Nanobody designs against a bacterial DUF721 domain-containing protein

The site on this bacterial DUF721 domain-containing protein posed a problem of mixed chemistry. Aliphatic and aromatic side chains on its strands lay among lysines, a helical aspartate and a loop rich in serine and threonine, so a binder had to cover nonpolar surface while accommodating the charged and polar groups around it.

Target sequence: MSNKARSGRFRTLGEAAKNLLDARLGSKLKDYEAVQAWPDAAGPKIASRCVALGIKSDILYVTVPTKVWFTELKALKKKLILNVNQRVGREVIKDIKFITGSSKRKQ

Starting nanobody (VHH): DVQLQESGGGLVQAGGSLRLSCAASGSTSSLHFIGWWRQAPGKEREFVARISDRGSILLADSVKGRFTISIDSAENTLALQMNRLKPEDTAVYYCFAVDEDLYWGQGTQVTVSS

The predicted pose of the binder on its target:
């Protein structure tokens, strides 16, 4: 539903709710498309170790297993962005964020 | 920073069910993704499932139709409902969260006996 109500203007609530739903569906579709494109875009060697999680603010988030992978994949970033977008058939990402895993817990 | 604590692991017979929980605390409003990874003995960590900050769900093919991931925003807890468990689901299950950094919990052991 719309994010606001005004005197005698409640019919716009339905239009606002539809726009919010459409944005969420588009966002979920971009997630799905980018994640599905990643294995072919990156190739089997990279895709077997590096998992695409999805998109936030046009950035594809990809986990990498080590800092060595992180450094090497950063050098390939422009090509990987192009490959993902070409596989999808349109620009769904503008950047890739490579995230190396480590525990943040401290005792 | 974000702190994650898993619970609900244990021993269960094949075909059984188990529910894991992950309590998240700290700066959780900026998280983009939260979910589960697992590590079987002698294997690399394997992605299981995640929820995005927009509610989008991604499941690994190996668990689709058996596992359900959900979040309780009021309690800041993540759940993994695991049904029709198989011995190959035996692993340490790690809660994870992502903003600009990747955070891990300590892990909870799930053992599925035949």
């Amino acid at each position: 539903m719309s994010n606001k109500a005004r005197s005698g203007r409640f019919r716009t609530l339905g239009e606002a709710a539809k726009n919010l739903l459409d944005a969420r569906l588009g966002s979920k579709l971009k997630d799905y498309e980018a994640v599905q494109a990643w294995p072919d875009a990156a190739g089997p060697k990279i895709a077997s170790r590096c998992v695409a999680l999805g998109i936030k603010s046009d950035i594809l988030y990809v986990t990498v297993p080590t800092k060595v992978w992180f450094t090497e994949l950063k050098a390939l970033k422009k090509k990987l962005i192009l490959n993902v977008n070409q596989r999808v058939g349109r620009e769904v990402i503008k950047d890739i964020k490579f995230i190396t895993g480590s525990s943040k817990r401290k005792q | 920073d974000v702190q994650l604590q898993e619970s609900g692991g244990g021993l269960v017979q094949a075909g059984g069910s188990l529910r894991l929980s992950c309590a998240a605390s700290g700066s959780t409003s900026s998280l983009h993704f939260i979910g589960w990874w697992r590590q079987a003995p002698g294997k690399e960590r394997e992605f299981v499932a995640r929820i995005s900050d927009r509610g989008s769900i991604l499941l690994a093919d190996s668990v689709k139709g058996r596992f359900t991931i959900s979040i309780d925003s009021a309690e800041n807890t993540l759940a993994l409902q695991m049904n029709r468990l198989k011995p190959e689901d035996t692993a340490v299950y790690y809660c994870f969260a992502v903003d600009e950094d990747l955070y891990w919990g300590q892990g909870t052991q799930v053992t599925v006996s035949s």

Residues are numbered sequentially along each chain, not by an antibody scheme. All structures were modelled, and each effect on binding came from a computed assessment of the interface, not from an experiment. Every design was built on and compared with the reference, the best design up to that point. Replacements are always in the binder, and target residues are labelled as such.

In the starting model, the binder's H32, F33, W37, F47, F96 and V98 covered the strands around target V51, L53, Y61 and T63. CDR2 faced target D31 and K56, while CDR3 ran toward the loop after target I99.

Design 1. The replacements were I34V/E100A/L102E. I34 in CDR1 had no stable target contact. In CDR3, E100 had formed a salt bridge with target K97 and a hydrogen bond to target Y61, and L102 had rested on target G101. The design came out ahead in the prediction and became the reference. In a shifted pose, A100 made a backbone hydrogen bond to target K97, while E102 lay against target I99 and hydrogen-bonded to the backbone of target T100 and G101. The binder's S52 also gained a hydrogen bond to target D31, and its E44 reached target P65. Exposed loop backbone probably suited glutamate better than leucine, although no replacement was tested alone.

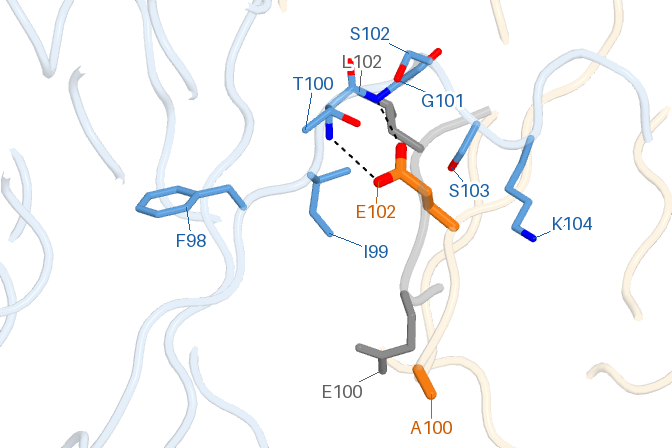
L102E and E100A near target I99, T100 and G101, with old side chains gray, new ones orange and target residues blue. These views use one predicted model apiece and draw its polar contacts as dashes; some don't hold up in repeat predictions, and the text doesn't count them.

Design 2. H32W/F33M/A100Q altered the backbone partner of target K97 and two CDR1 rings: H32 had contacted target K56 and Y61, and F33 target L53, G54 and Y61. Predicted affinity was lower. W32 added target I55 and Q100 kept the backbone bond, but M33 retained only target L53. The pose moved, and the binder's S52 and S56 lost their hydrogen bonds to target D31. A flexible methionine may have covered the strand less well than a flat ring.

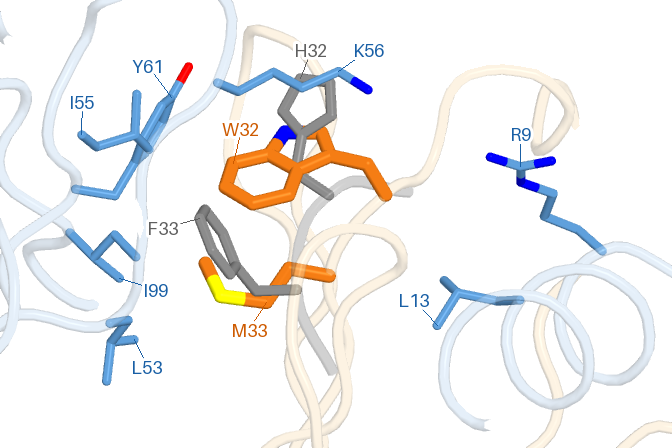
F33M and H32W with target L53, I55, K56 and Y61.

Design 3. R50L/D53T/F96V changed CDR2 and CDR3. R50 and F96 had both leaned on target L53, with R50 also hydrogen-bonding to its backbone, and D53 had formed a salt bridge with target K56. The result was a large predicted loss, and the complex could not be modelled reliably. Leucine cannot donate a side-chain hydrogen bond and threonine has no charge, so the removal of both polar anchors was a plausible cause.

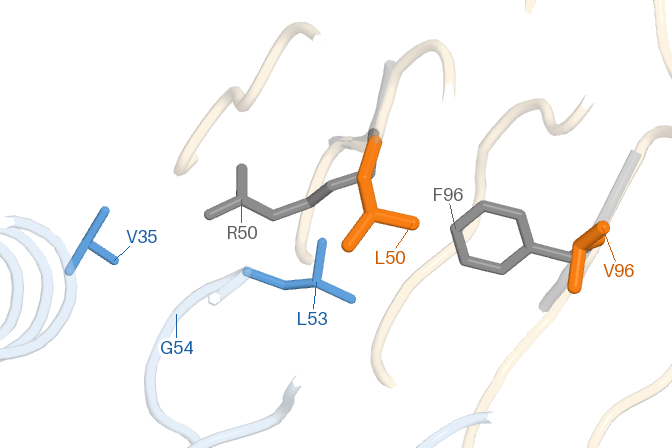
R50L and F96V beside target V35, L53 and G54.

Design 4. In S30G/S56R/V98A, the CDR1 residue S30 had been free of the target. S56 in CDR2 had hydrogen-bonded to target D31 and touched target Y32, while V98 had sat against target Y61 and I99. This combination was predicted to diminish binding sharply. No dependable pose emerged. Arginine may have been too long for the serine's place despite its complementary charge, and alanine may have left the nonpolar patch underfilled.

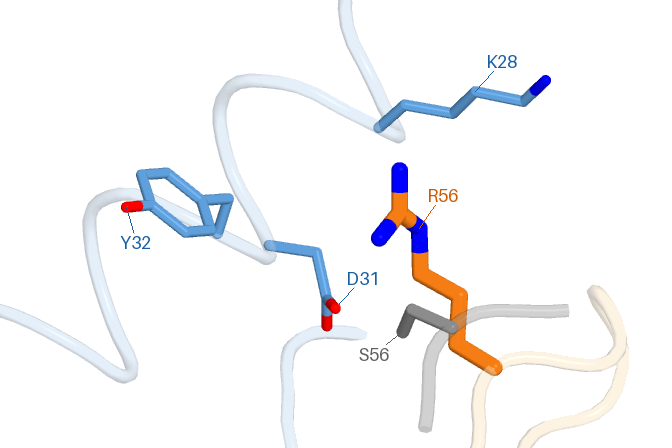
S56R near target K28, D31 and Y32.

Design 5. T28D/S30Q/L31F replaced CDR1 residues that had no lasting contact with the target. Predicted affinity was essentially unchanged, and the reference stayed. With a shift in pose, F31 met target R9, Q30 grazed target G8 and R11, and D28 remained unengaged. These peripheral contacts with the target's N-terminal segment apparently added little.

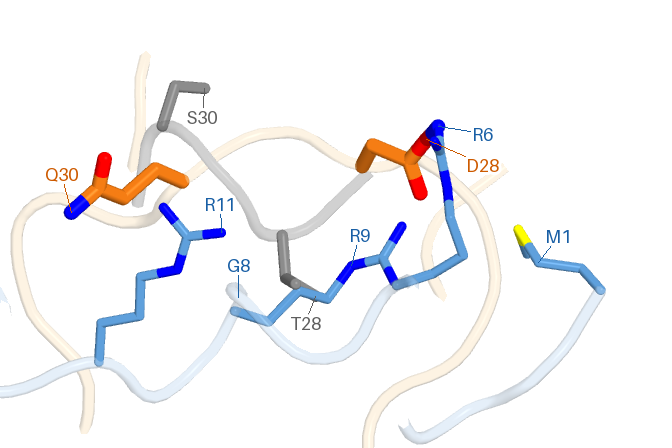
S30Q and T28D near target G8, R9 and R11, with the old binder laid onto the new pose.

Design 6. Of the residues changed by S29T/F96S/D101A, only F96 had a steady partner in the reference, target L53. The design was inferior by the score. S96 made no stable contact, while T29 and A101 merely brushed target R11 and K97, respectively. Lost cover over the leucine may have mattered in this setting, but the contacts did not establish that position 96 needed a ring.

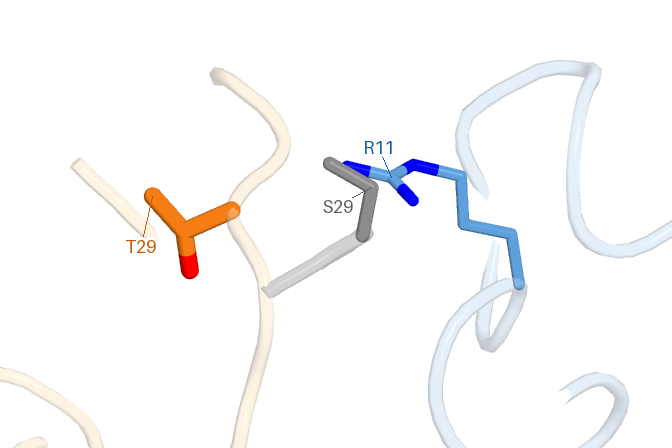
S29T near target R11, with the old binder laid onto the new pose.

Design 7. F33Y/S56Y/E102Q involved the ring over target L53, G54 and Y61, the serine bonded to target D31, and the glutamate bonded to the backbone of target T100 and G101. It fell far behind in the prediction, with no trustworthy placement of the binder. As in design 4, a bulky residue at position 56 may have crowded the target helix. Glutamine could also have been a weaker acceptor for the loop backbone.

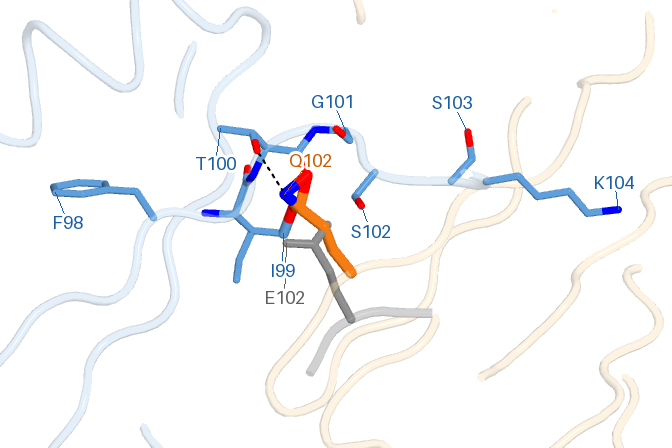
E102Q beside target I99, T100, G101 and S102.

Design 8. F33Y/A100Y/D101K paired the same tyrosine at position 33 with changes to A100, the backbone partner of target K97, and to the unengaged D101. A predicted loss followed. The pose shifted, yet Y33 kept the phenylalanine's contacts and added a hydrogen bond to the backbone of target I55. Y100 kept its backbone bond, and K101 found no partner. These contacts did not explain the loss, though they suggested that F33Y alone had not caused the loss of the pose in design 7.

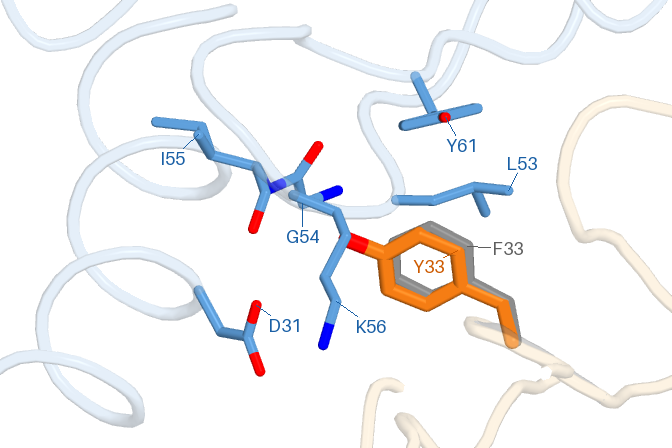
F33Y with target L53, G54, I55 and Y61.

Design 9. S30N/F33R/V34I was confined to CDR1, where S30 and V34 had no stable target contact and F33 had covered target L53, G54 and Y61. Predicted affinity was much lower, and the binding mode was left uncertain. F33R was the likeliest cause, since it put a positive charge over a largely nonpolar patch near target K56.

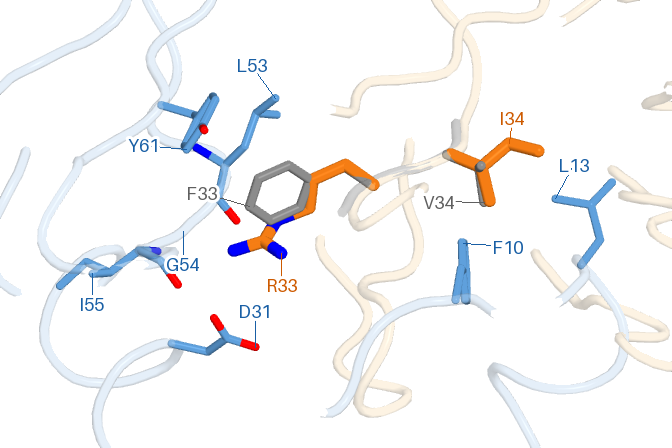
F33R and V34I near target L53, G54 and Y61, with the variant laid onto the earlier design's pose.

Design 10. S52D/R54N/L58E changed CDR2. S52 had hydrogen-bonded to target D31, and L58 had touched target V35. R54 had formed a salt bridge with target D31, lain along target S27 and K28, and bonded to the backbone of target S27 and I55. The predicted loss was large. In the altered pose, D52 sat close to target D31, N54 kept only target K28, E58 had no steady partner, and the binder's S56 lost its hydrogen bond. Repulsion between the aspartates probably unsettled the loop.

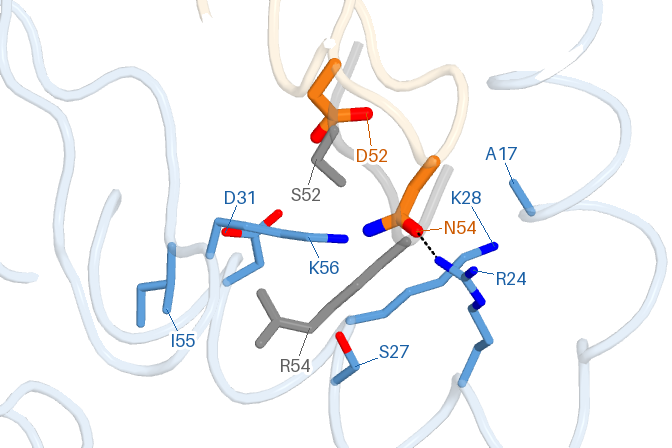
R54N and S52D near target S27, K28 and D31.

Design 11. H32Y/L58K/D101W replaced the histidine against target K56 and Y61, the leucine against target V35 and a free CDR3 aspartate. It came out behind in the prediction. Y32 preserved the histidine's contacts and W101 reached target K104, but K58 lay on target V51 instead of V35. The pose shifted, and the binder's S52 and S56 no longer bonded to target D31. That disturbance of CDR2 seemed a likelier cause than the tyrosine.

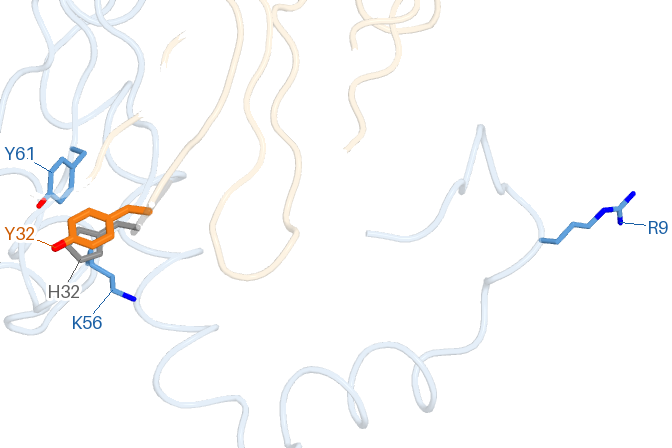
H32Y with target R9, K56 and Y61.

Design 12. In L31F/I51L/V98Y, neither L31 nor the CDR2 residue I51 had engaged the target, whereas V98 had contacted target Y61 and I99. The design was far inferior by the score and yielded no credible pose. Because L31F had been tolerated in design 5, the likelier explanations were that tyrosine overfilled position 98 or that I51L disturbed the support for CDR2.

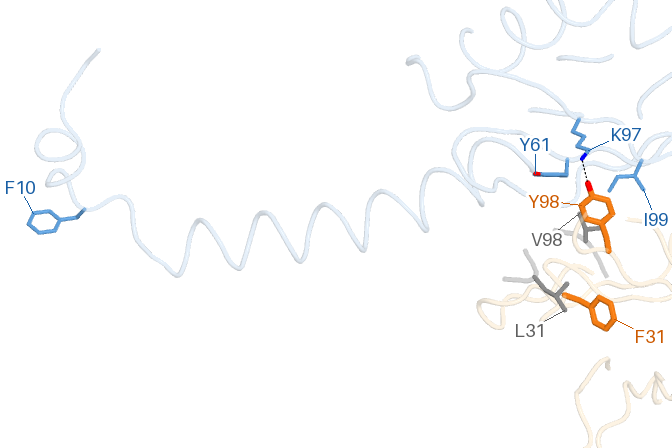
V98Y and L31F near target F10, Y61, K97 and I99.

Design 13. H32Y/R54T/V98I changed the histidine on target K56 and Y61, the arginine paired with target D31, and the valine on target Y61 and I99. The set was predicted to boost binding and became the reference. Y32 and I98 kept their predecessors' partners, perhaps filling the space more fully. T54 touched target K28 and hydrogen-bonded to target D31, so a salt bridge there appeared dispensable. The binder's F33 gained target K56, while F96 largely withdrew from target L53. The gain could not be assigned to any one replacement.

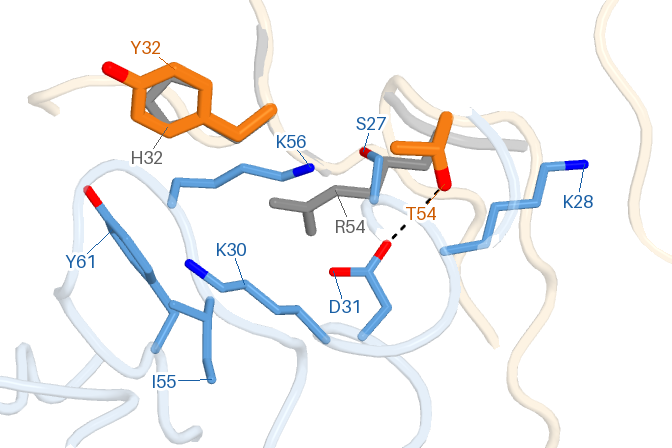
R54T and H32Y with target K28, D31, K56 and Y61.

Design 14. Y32D/S52E/D101G replaced the ring on target K56 and Y61, a serine bonded to target D31, and an aspartate that only skimmed target K97 and K104. Predicted affinity dropped steeply. D32 kept target K56 but lost target Y61, and G101 made no contact. E52 brought its negative charge close to target D31, and the binder's T54 lost its hold on target K28 and D31. Repulsion like that in design 10 probably compounded the loss of aromatic contact.

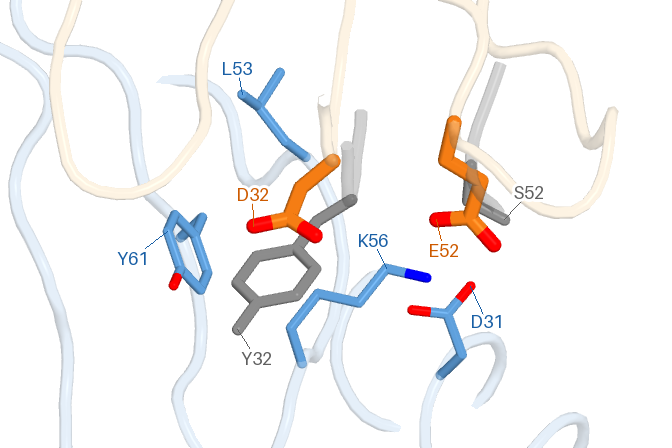
Y32D and S52E with target D31, K56 and Y61.

Design 15. S30G/F96G/D99N concerned marginal residues: S30 was unengaged, F96 by then only grazed target L53, and D99 in CDR3 lightly touched target Y61 and K97. The outcome was a predicted gain, and this design became the reference. Neither glycine contacted the target, and N99 only brushed target Y61. Elsewhere in the binder, the framework residues W37 and F47 gained a hydrogen bond and a contact, respectively, with target T63, and E102 also bonded to the backbone of target S102. Removing a ring that had become idle, unlike the one replaced in design 6, may have let the framework settle, but this effect was not isolated.

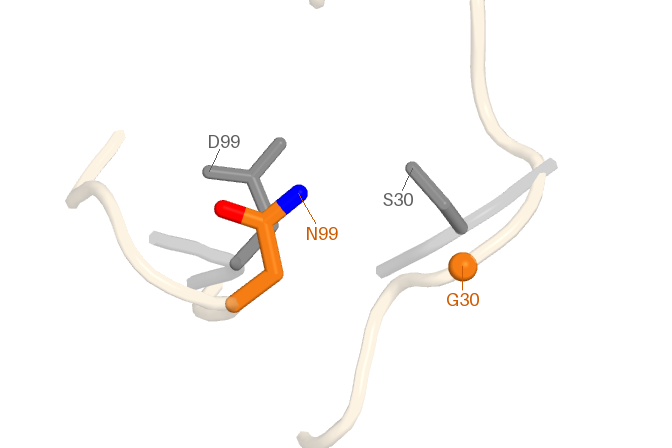
D99N and S30G, with no target residue close enough to be drawn.

Design 16. D53F/T54Y/L58I returned to CDR2. D53 had formed a salt bridge with target K56 while lying near target D31, T54 had touched target S27 and K28 and bonded to target D31, and L58 had contacted target V35. The design finished behind the reference in the prediction. F53 and Y54 stayed against the target without those polar bonds, and I58 only grazed target V35. The binder's S52 and S56 also lost their bonds to target D31. The rings appeared to be a poor exchange for this polar network.

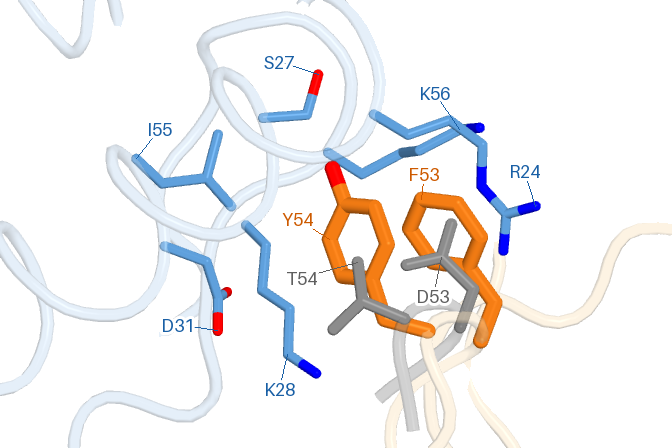
T54Y and D53F with target S27, K28, D31 and K56.

Design 15 was the best overall, with a confidently modelled interface and a large predicted gain over the start. It carried S30G/H32Y/I34V/R54T/F96G/V98I/D99N/E100A/L102E.

Final nanobody: DVQLQESGGGLVQAGGSLRLSCAASGSTSGLYFVGWWRQAPGKEREFVARISDTGSILLADSVKGRFTISIDSAENTLALQMNRLKPEDTAVYYCGAINADEYWGQGTQVTVSS

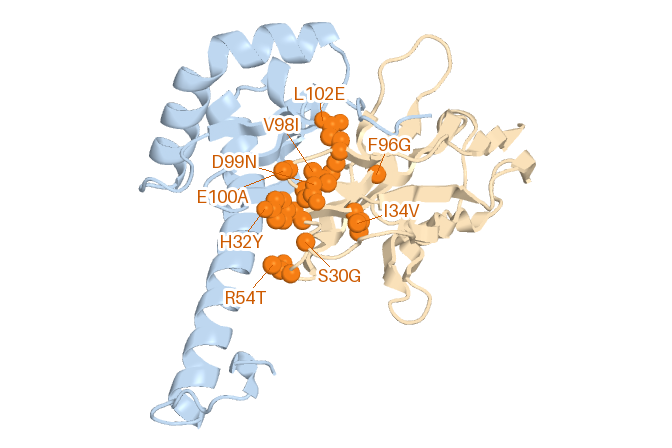
The whole final complex, with the target pale blue, the binder pale orange and side chains that differ from the start as orange spheres.

Since replacements always came in groups, the preferences at single positions remained inferences. Over target L53, G54, K56, Y61 and I99, the predictions favored aromatic residues at binder positions 32 and 33 (tyrosine and phenylalanine) and a medium, branched aliphatic residue at 98. Around target D31, they favored small hydroxyl side chains at binder 52, 54 and 56, flanked by R50 bonding to the backbone of target L53, D53 pairing with target K56, and L58 against target V35. Glutamate at binder 102 suited the backbone of target T100 to S102. The unchanged framework residues E44, W37, F47 and W104 completed the interface at target R49, T63, V51 and I99, respectively, among other neighbors.

The predictions disfavored designs with an acid at binder 52, bulk at 56, a charge at 33 or 58, aspartate at 32, or alanine or tyrosine at 98. Above all, they favored keeping the hydrogen bonds to target D31, since every modelled pose that gave one up came out behind.